Q: The target is NHL repeat containing 4, from Tetrapoda.

Target sequence: ALDRTFKIQSTHSVSSLRGPRFVCGAPAGGFVVSEECGDVKLFNCKRTLVGCLGARYRHQFGNPAGVCADVEGNIIVADEQHRAVHLFPQRGSPLCLVSKGLRKPAGVACSNSGLLFVADAGDNCVKIFKYRVRP

Starting binder sequence: STLFIIVYIPGKVTVEVVPLADGRRKVIFRDEQGEVLAIFLKPDDVIESAVYDGDTFIVRIRLSN

Predicted complex (target, then binder):
Amino acid sequence: ALDRTFKIQSTHSVSSLRGPRFVCGAPAGGFVVSEECGDVKLFNCKRTLVGCLGARYRHQFGNPAGVCADVEGNIIVADEQHRAVHLFPQRGSPLCLVSKGLRKPAGVACSNSGLLFVADAGDNCVKIFKYRVRP
Amino acid sequence: STLFIIVYIPGKVTVEVVPLADGRRKVIFRDEQGEVLAIFLKPDDVIESAVYDGDTFIVRIRLSN
Repeated sequence: ALDRTFKIQSTHSVSSLRGPRFVCGAPAGGFVVSEECGDVKLFNCKRTLVGCLGARYRHQFGNPAGVCADVEGNIIVADEQHRAVHLFPQRGSPLCLVSKGLRKPAGVACSNSGLLFVADAGDNCVKIFKYRVRP
Repeated sequence: STLFIIVYIPGKVTVEVVPLADGRRKVIFRDEQGEVLAIFLKPDDVIESAVYDGDTFIVRIRLSN
């Protein structure tokens, strides 16, 4: 009989984080972490810090929360303090996707079809935005 | 305890509600380019409002349980 067990193969820590809140996979294979009242940090596959979104794009976060990446390699970040969601493209300037209708944005996710899902803990709801039109 | 879904779609949107054999409803949102999304509602879920504010179509749905 086949016995399939999923186990944690190893554990690694990352010492450069200060108050991590949310995490997602990065477009290039590493991961992205939002920090309490701080920045959003990018790590590569070797768990090495390779950048900060706020510093890289000269973007002032208030309190970054949920993070996700879309199929085009954009990083999307909810900001609980500014009550907004911004998109950070691989090239170009950040875009504000949502600036109204949010009370306490927390988690975010996106679909392959250009939908953005925002869990709003302040309004006890999931808010769904169409943010990307066809190419 | 009460959970909502709020849908925001730019522009004018048509909404179609299709009853399903299992008692659920399929709610389909379409813009000028076609289907944007579909949501399946349980029998006790309620579409509370669907309004166009001149820029954005906004639908509020209350989920049962």

A: Every structure and binding effect here is computed, not measured.

Q: What does I6R do in the binder's first strand?

A: It is predicted to be deleterious. The binder's Ile6 rests against target Cys125 and Lys127, and its backbone hydrogen-bonds to those of Val126 and Ile128. With arginine, no reliable bound arrangement emerges, possibly because its positive charge repels Lys127. The starting design remains the incumbent, the best so far.

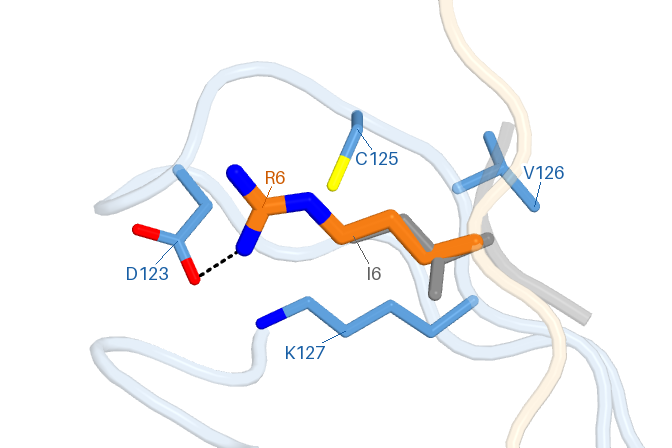
I6R is shown near target Asp123, Cys125, Val126 and Lys127, with the old side chain gray, the new one orange and target residues blue. Each close-up shows one of several predicted models, with close polar atoms joined by dashes; the text counts only contacts that most of the models share.

Q: How about V7N+I39F, in the first and fourth strands?

A: The pair underperforms in silico. Binder Val7 only grazes target Ile128, and binder Ile39 has no lasting target contact, yet the variant cannot be placed with confidence. Either change might disturb the binder's own fold, but their effects cannot be separated.

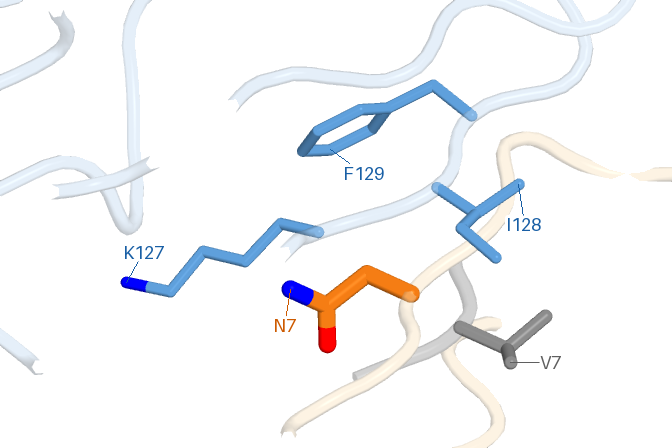
V7N is shown with target Lys127, Ile128 and Phe129.

Q: And S1H+D31Y, both in loops?

A: This is computed to be unfavorable. In the incumbent, Ser1 brushes target Asn124 and Asp31 brushes target Lys130, while the variant's binding mode is uncertain. Removing a negative charge near that lysine is a plausible cost, although the histidine may also contribute.

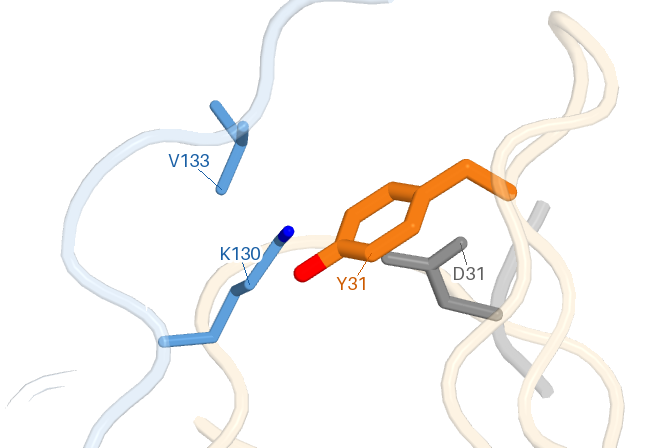
D31Y appears with target Lys130 and Val133.

Q: What happens with I9L, in the first strand?

A: Predicted affinity increases, and I9L is carried forward. Binder Ile9 makes no consistent target contact, whereas Leu9 lightly touches target Lys130. Meanwhile that lysine loses its backbone hydrogen bond with binder Tyr8 and its packing with binder Val36, so the contacts do not explain the gain.

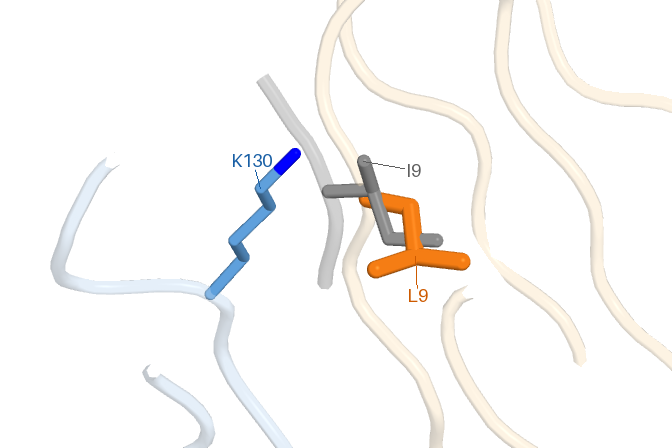
I9L is drawn beside target Lys130.

Q: On that background, what does T2I+L37S do?

A: It is expected to reduce affinity sharply. The binder's loop residue Thr2 makes a backbone hydrogen bond to target Asn124, and its Leu37, in the fourth strand, lies against target Leu115 and Ile128. The variant has no dependable placement. A small, polar serine would cover that hydrophobic patch poorly, though its effect is not isolated from T2I.

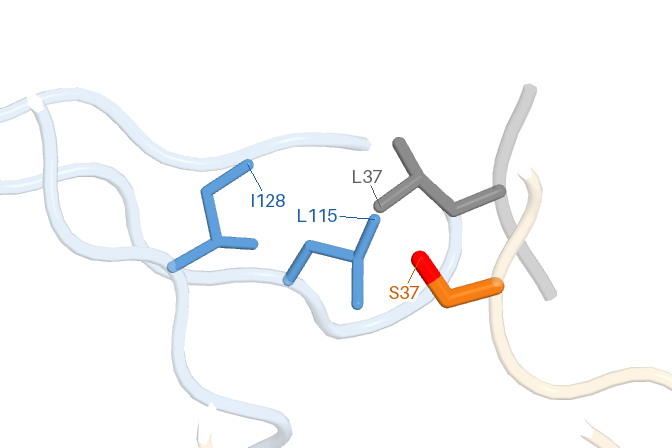
L37S is shown with target Leu115 and Ile128.

Q: How does V7W fare?

A: It underperforms the incumbent by a wide margin in silico. The light contact between binder Val7 and target Ile128 gives way to an uncertain complex. Valine is compact and well suited to a strand, and there may be no room here for a bulky indole ring.

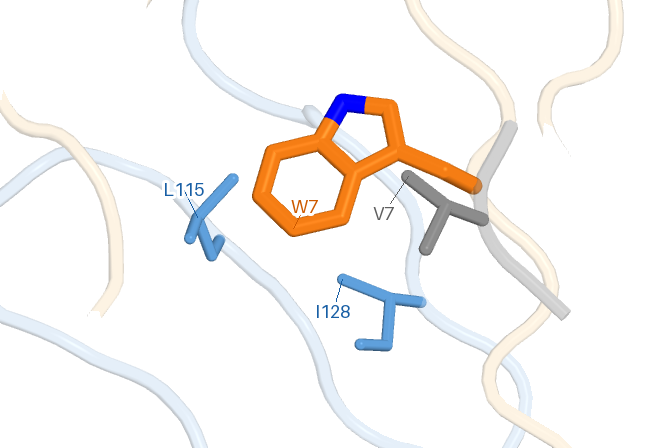
V7W appears alongside target Leu115 and Ile128.

Q: What about the neighboring changes I5L+I6W?

A: Predicted affinity decreases. Binder Ile5 leans on target Ile128, while binder Ile6 meets Cys125 and Lys127 on the other face of the target strand. No convincing pose remains after the changes. Both remove a beta-branched side chain, which might weaken the strand, but neither can be blamed individually.

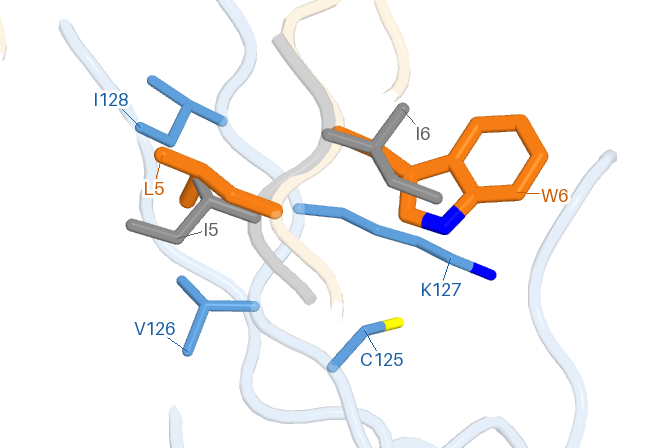
I5L+I6W is shown along target Cys125, Val126, Lys127 and Ile128.

Q: And Y8Q+P10E, further along that strand?

A: Together they are predicted to be deleterious. Binder Tyr8 lies against target Lys127 and Phe129 and shares a backbone hydrogen bond with Ile128, while binder Pro10 contacts target Lys130. The variant's contacts cannot be assigned reliably. Both rings become flexible, polar side chains, which may offer a poorer packing surface.

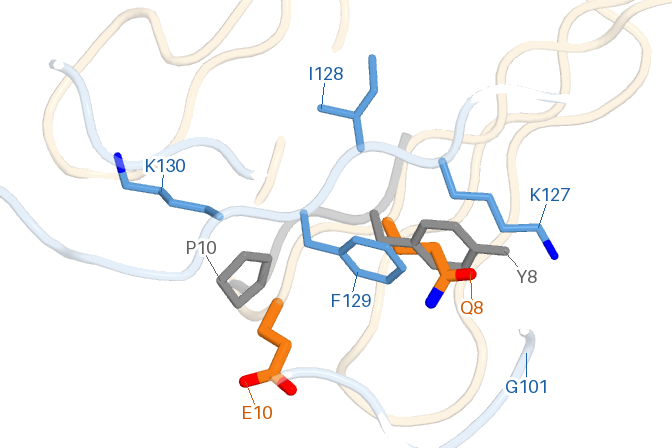
Y8Q+P10E is drawn with target Gly101, Lys127, Ile128, Phe129 and Lys130.

Q: What does the loop change G34W do?

A: It is computed to be strongly unfavorable. Binder Gly34 has no persistent contact with the target, yet tryptophan leaves the whole placement in doubt. No lost glycine contact accounts for this. The loop may need a backbone conformation that glycine adopts easily, or may lack space for the ring.

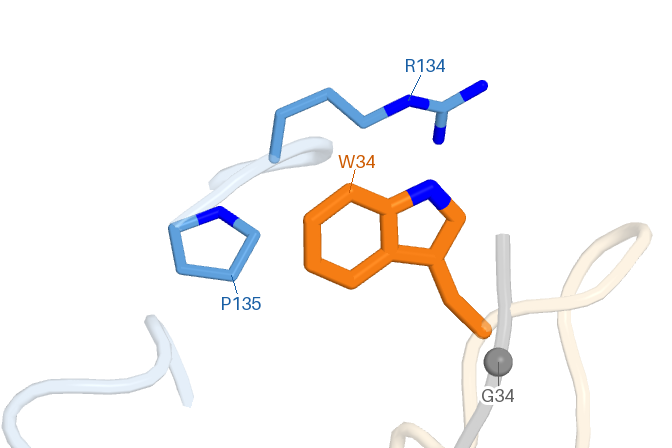
G34W is shown with target Arg134 and Pro135.

Q: How does F4M+Y8W compare with the incumbent?

A: A large decrease in affinity is predicted. Binder Phe4 covers target Cys125 and pairs its backbone with Asn124 and Val126, while binder Tyr8 sits against target Lys127 and Phe129. The variant has no well-defined bound position. Losing the ring at position 4, enlarging it at position 8, or both could spoil the fit.

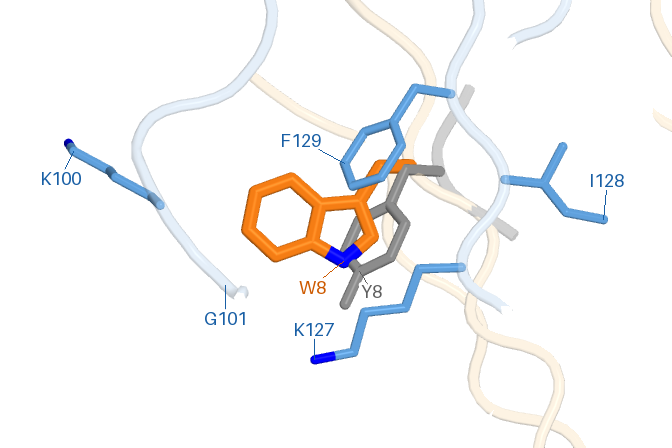
Y8W appears with target Lys100, Gly101, Lys127, Ile128 and Phe129.

Q: What about I6D+L37V?

A: This pair is expected to enhance affinity greatly, and it joins I9L in the incumbent. Binder Asp6 keeps the backbone bonds and the contact with target Cys125, but stops packing against Lys127 and sits near the like-charged Asp123. Binder Val37 still meets target Leu115 but no longer Ile128.

Elsewhere, binder Gln33 gains a hydrogen bond to target Lys130, and binder Arg60 a salt bridge with target Asp123. These links, or an acid in the vicinity of Lys127, may outweigh the lost packing. Neither change can take the credit alone.

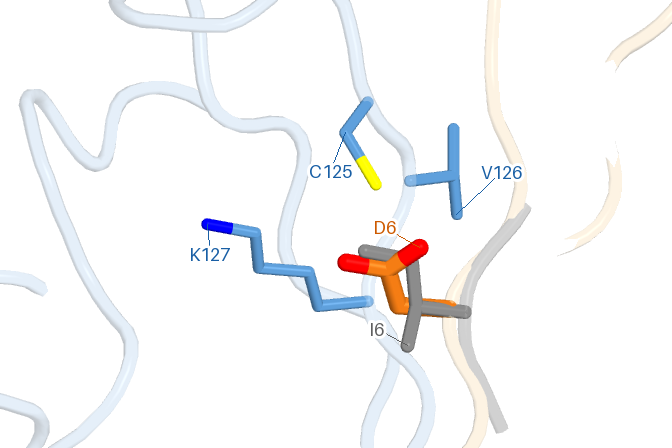
I6D is shown with target Cys125, Val126 and Lys127.

Q: What does F4W do from there?

A: It is predicted to be neutral, so the incumbent keeps Phe4. Binder Trp4 makes the same backbone bonds to target Asn124 and Val126 and the same contact with Cys125, suggesting that either aromatic ring serves. The salt bridge from binder Arg60 to target Asp123 disappears with no evident net cost.

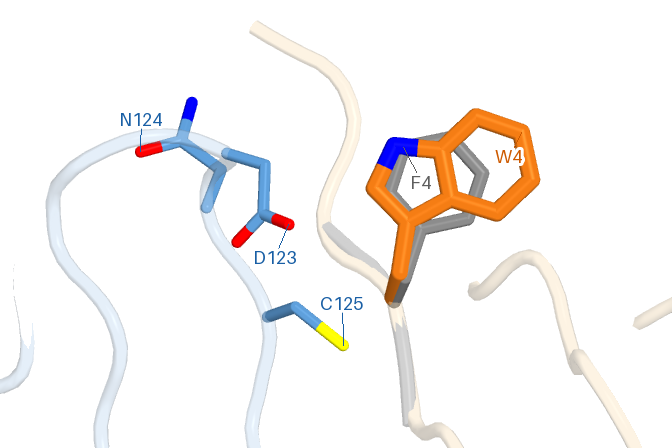
F4W is drawn beside target Asp123, Asn124 and Cys125.

Q: And T2P+D6E?

A: The variant outperforms the incumbent in silico, and both changes are kept. Binder Thr2 only skims target Asn124 in this background, whereas Pro2 makes a backbone hydrogen bond to it. Binder Glu6 retains the aspartate's contacts, including its closeness to target Asp123, and adds packing against Lys127. Binder Arg60 loses its salt bridge. Proline may steady the start of the chain, and glutamate may reach the lysine more easily, but this variant does not separate the two.

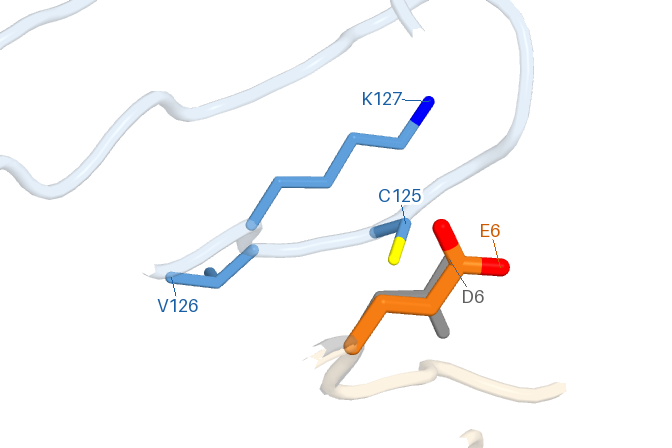
D6E appears with target Cys125, Val126 and Lys127.

Q: How does V7R fare?

A: Predicted affinity decreases steeply. Binder Val7 has just a glancing contact with target Ile128, and with arginine there is no trustworthy model of the complex. Taken with the asparagine and tryptophan variants, this suggests a site suited to a small, nonpolar side chain.

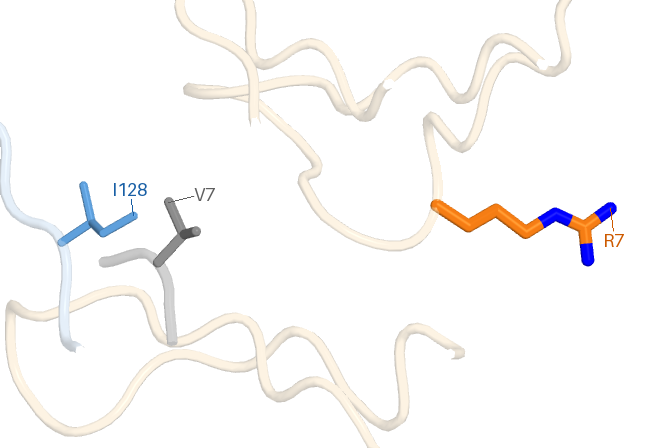
V7R is overlaid on the earlier design's pose, with target Ile128 drawn.

Q: What happens with E6I+V7I?

A: It is predicted to be strongly deleterious. Binder Ile6 preserves the backbone bonds and the contacts with target Cys125 and Lys127, and binder Ile7 engages target Ile128 more fully than valine does. However, binder Tyr8 loses contact with target Gly101, and binder Gln33 loses its hydrogen bond to target Lys130. The cost may come from removing the acid near Lys127, from extra bulk at position 7 shifting the binder, or from both.

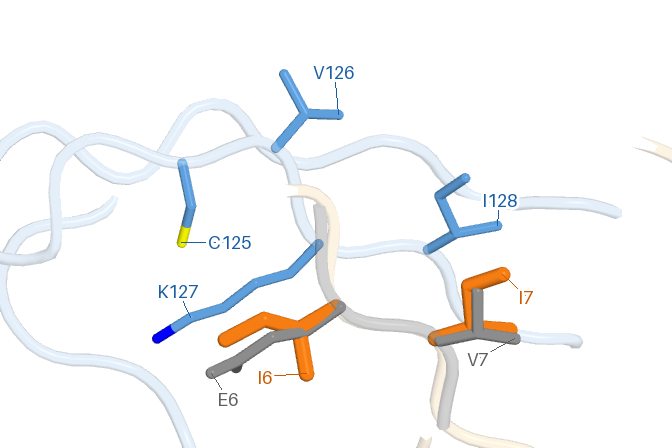
E6I+V7I is shown along target Cys125, Val126, Lys127 and Ile128.

Q: What about E6D alone?

A: It is computed to be unfavorable, so Glu6 stays. Here binder Asp6 keeps the backbone bonds, contacts both Cys125 and Lys127 of the target, and is no longer close to Asp123, which regains its salt bridge with binder Arg60. The comparison isolates a predicted preference for glutamate, but the contacts do not explain it.

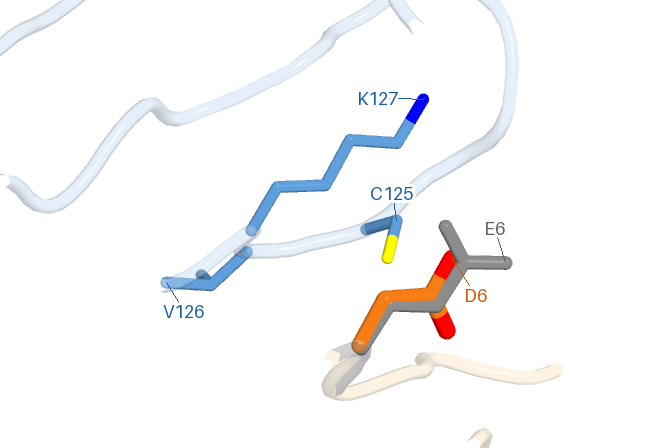
E6D is drawn with target Cys125, Val126 and Lys127.

Q: And the loop changes P2H+Q33E?

A: Predicted affinity is essentially unchanged, and the incumbent stands. Binder His2 makes the same backbone hydrogen bond to target Asn124 as proline. Binder Glu33 replaces glutamine's hydrogen bond to target Lys130 with a salt bridge and also contacts Val133. An exposed salt bridge may add little over a hydrogen bond, or the two changes may offset each other.

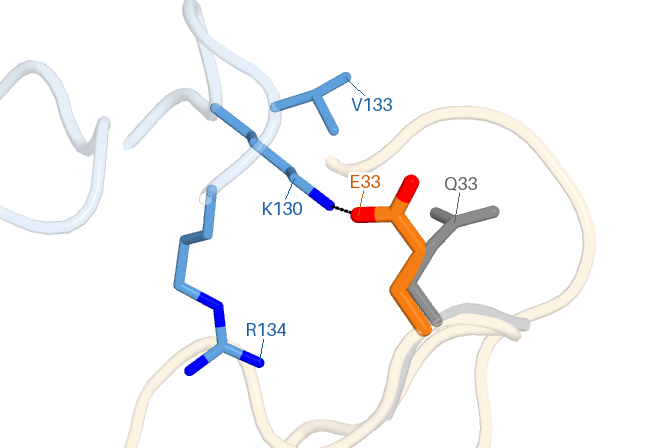
Q33E appears with target Lys130, Val133 and Arg134.

Q: Which design is best overall?

A: The one carrying T2P+I6E+I9L+L37V, which far outperforms the start in silico and has a confidently modelled interface.

Final sequence: SPLFIEVYLPGKVTVEVVPLADGRRKVIFRDEQGEVVAIFLKPDDVIESAVYDGDTFIVRIRLSN

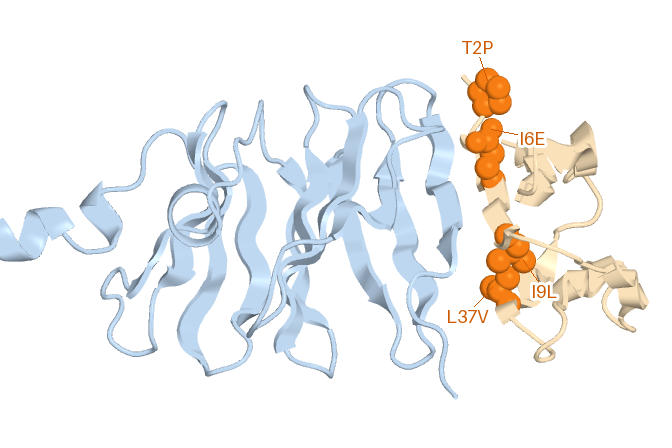
The whole final complex is shown with the target pale blue, the binder pale orange and the side chains that differ from the start as orange spheres.

Q: What does this target want from a binder?

A: The predictions favor a strand that pairs with the target's Asn124 to Ile128 stretch through the backbones of binder positions 4, 6 and 8. Their preferred side chains are an aromatic ring at 4 over target Cys125, glutamate at 6 beside Lys127, and tyrosine at 8 against Gly101, Lys127 and Phe129, although the evidence for tyrosine comes only from paired changes.

Around that core, binder Pro2 and Leu3 engage target Asn124, and the hydrophobic binder residues Ile5 and Val37 cover target Ile128 and Leu115, respectively. Target Lys130 takes a salt bridge from the binder's Asp31, a hydrogen bond from its Gln33 and packing from its Val36.

The predictions also favor Val7, Leu9 and Gly34 in the binder, despite their making little or no target contact. They disfavor arginine at 6, tryptophan or arginine at 7, and tryptophan at 34. Less certainly, they argue against a polar residue at 37 or removing the acid at 31.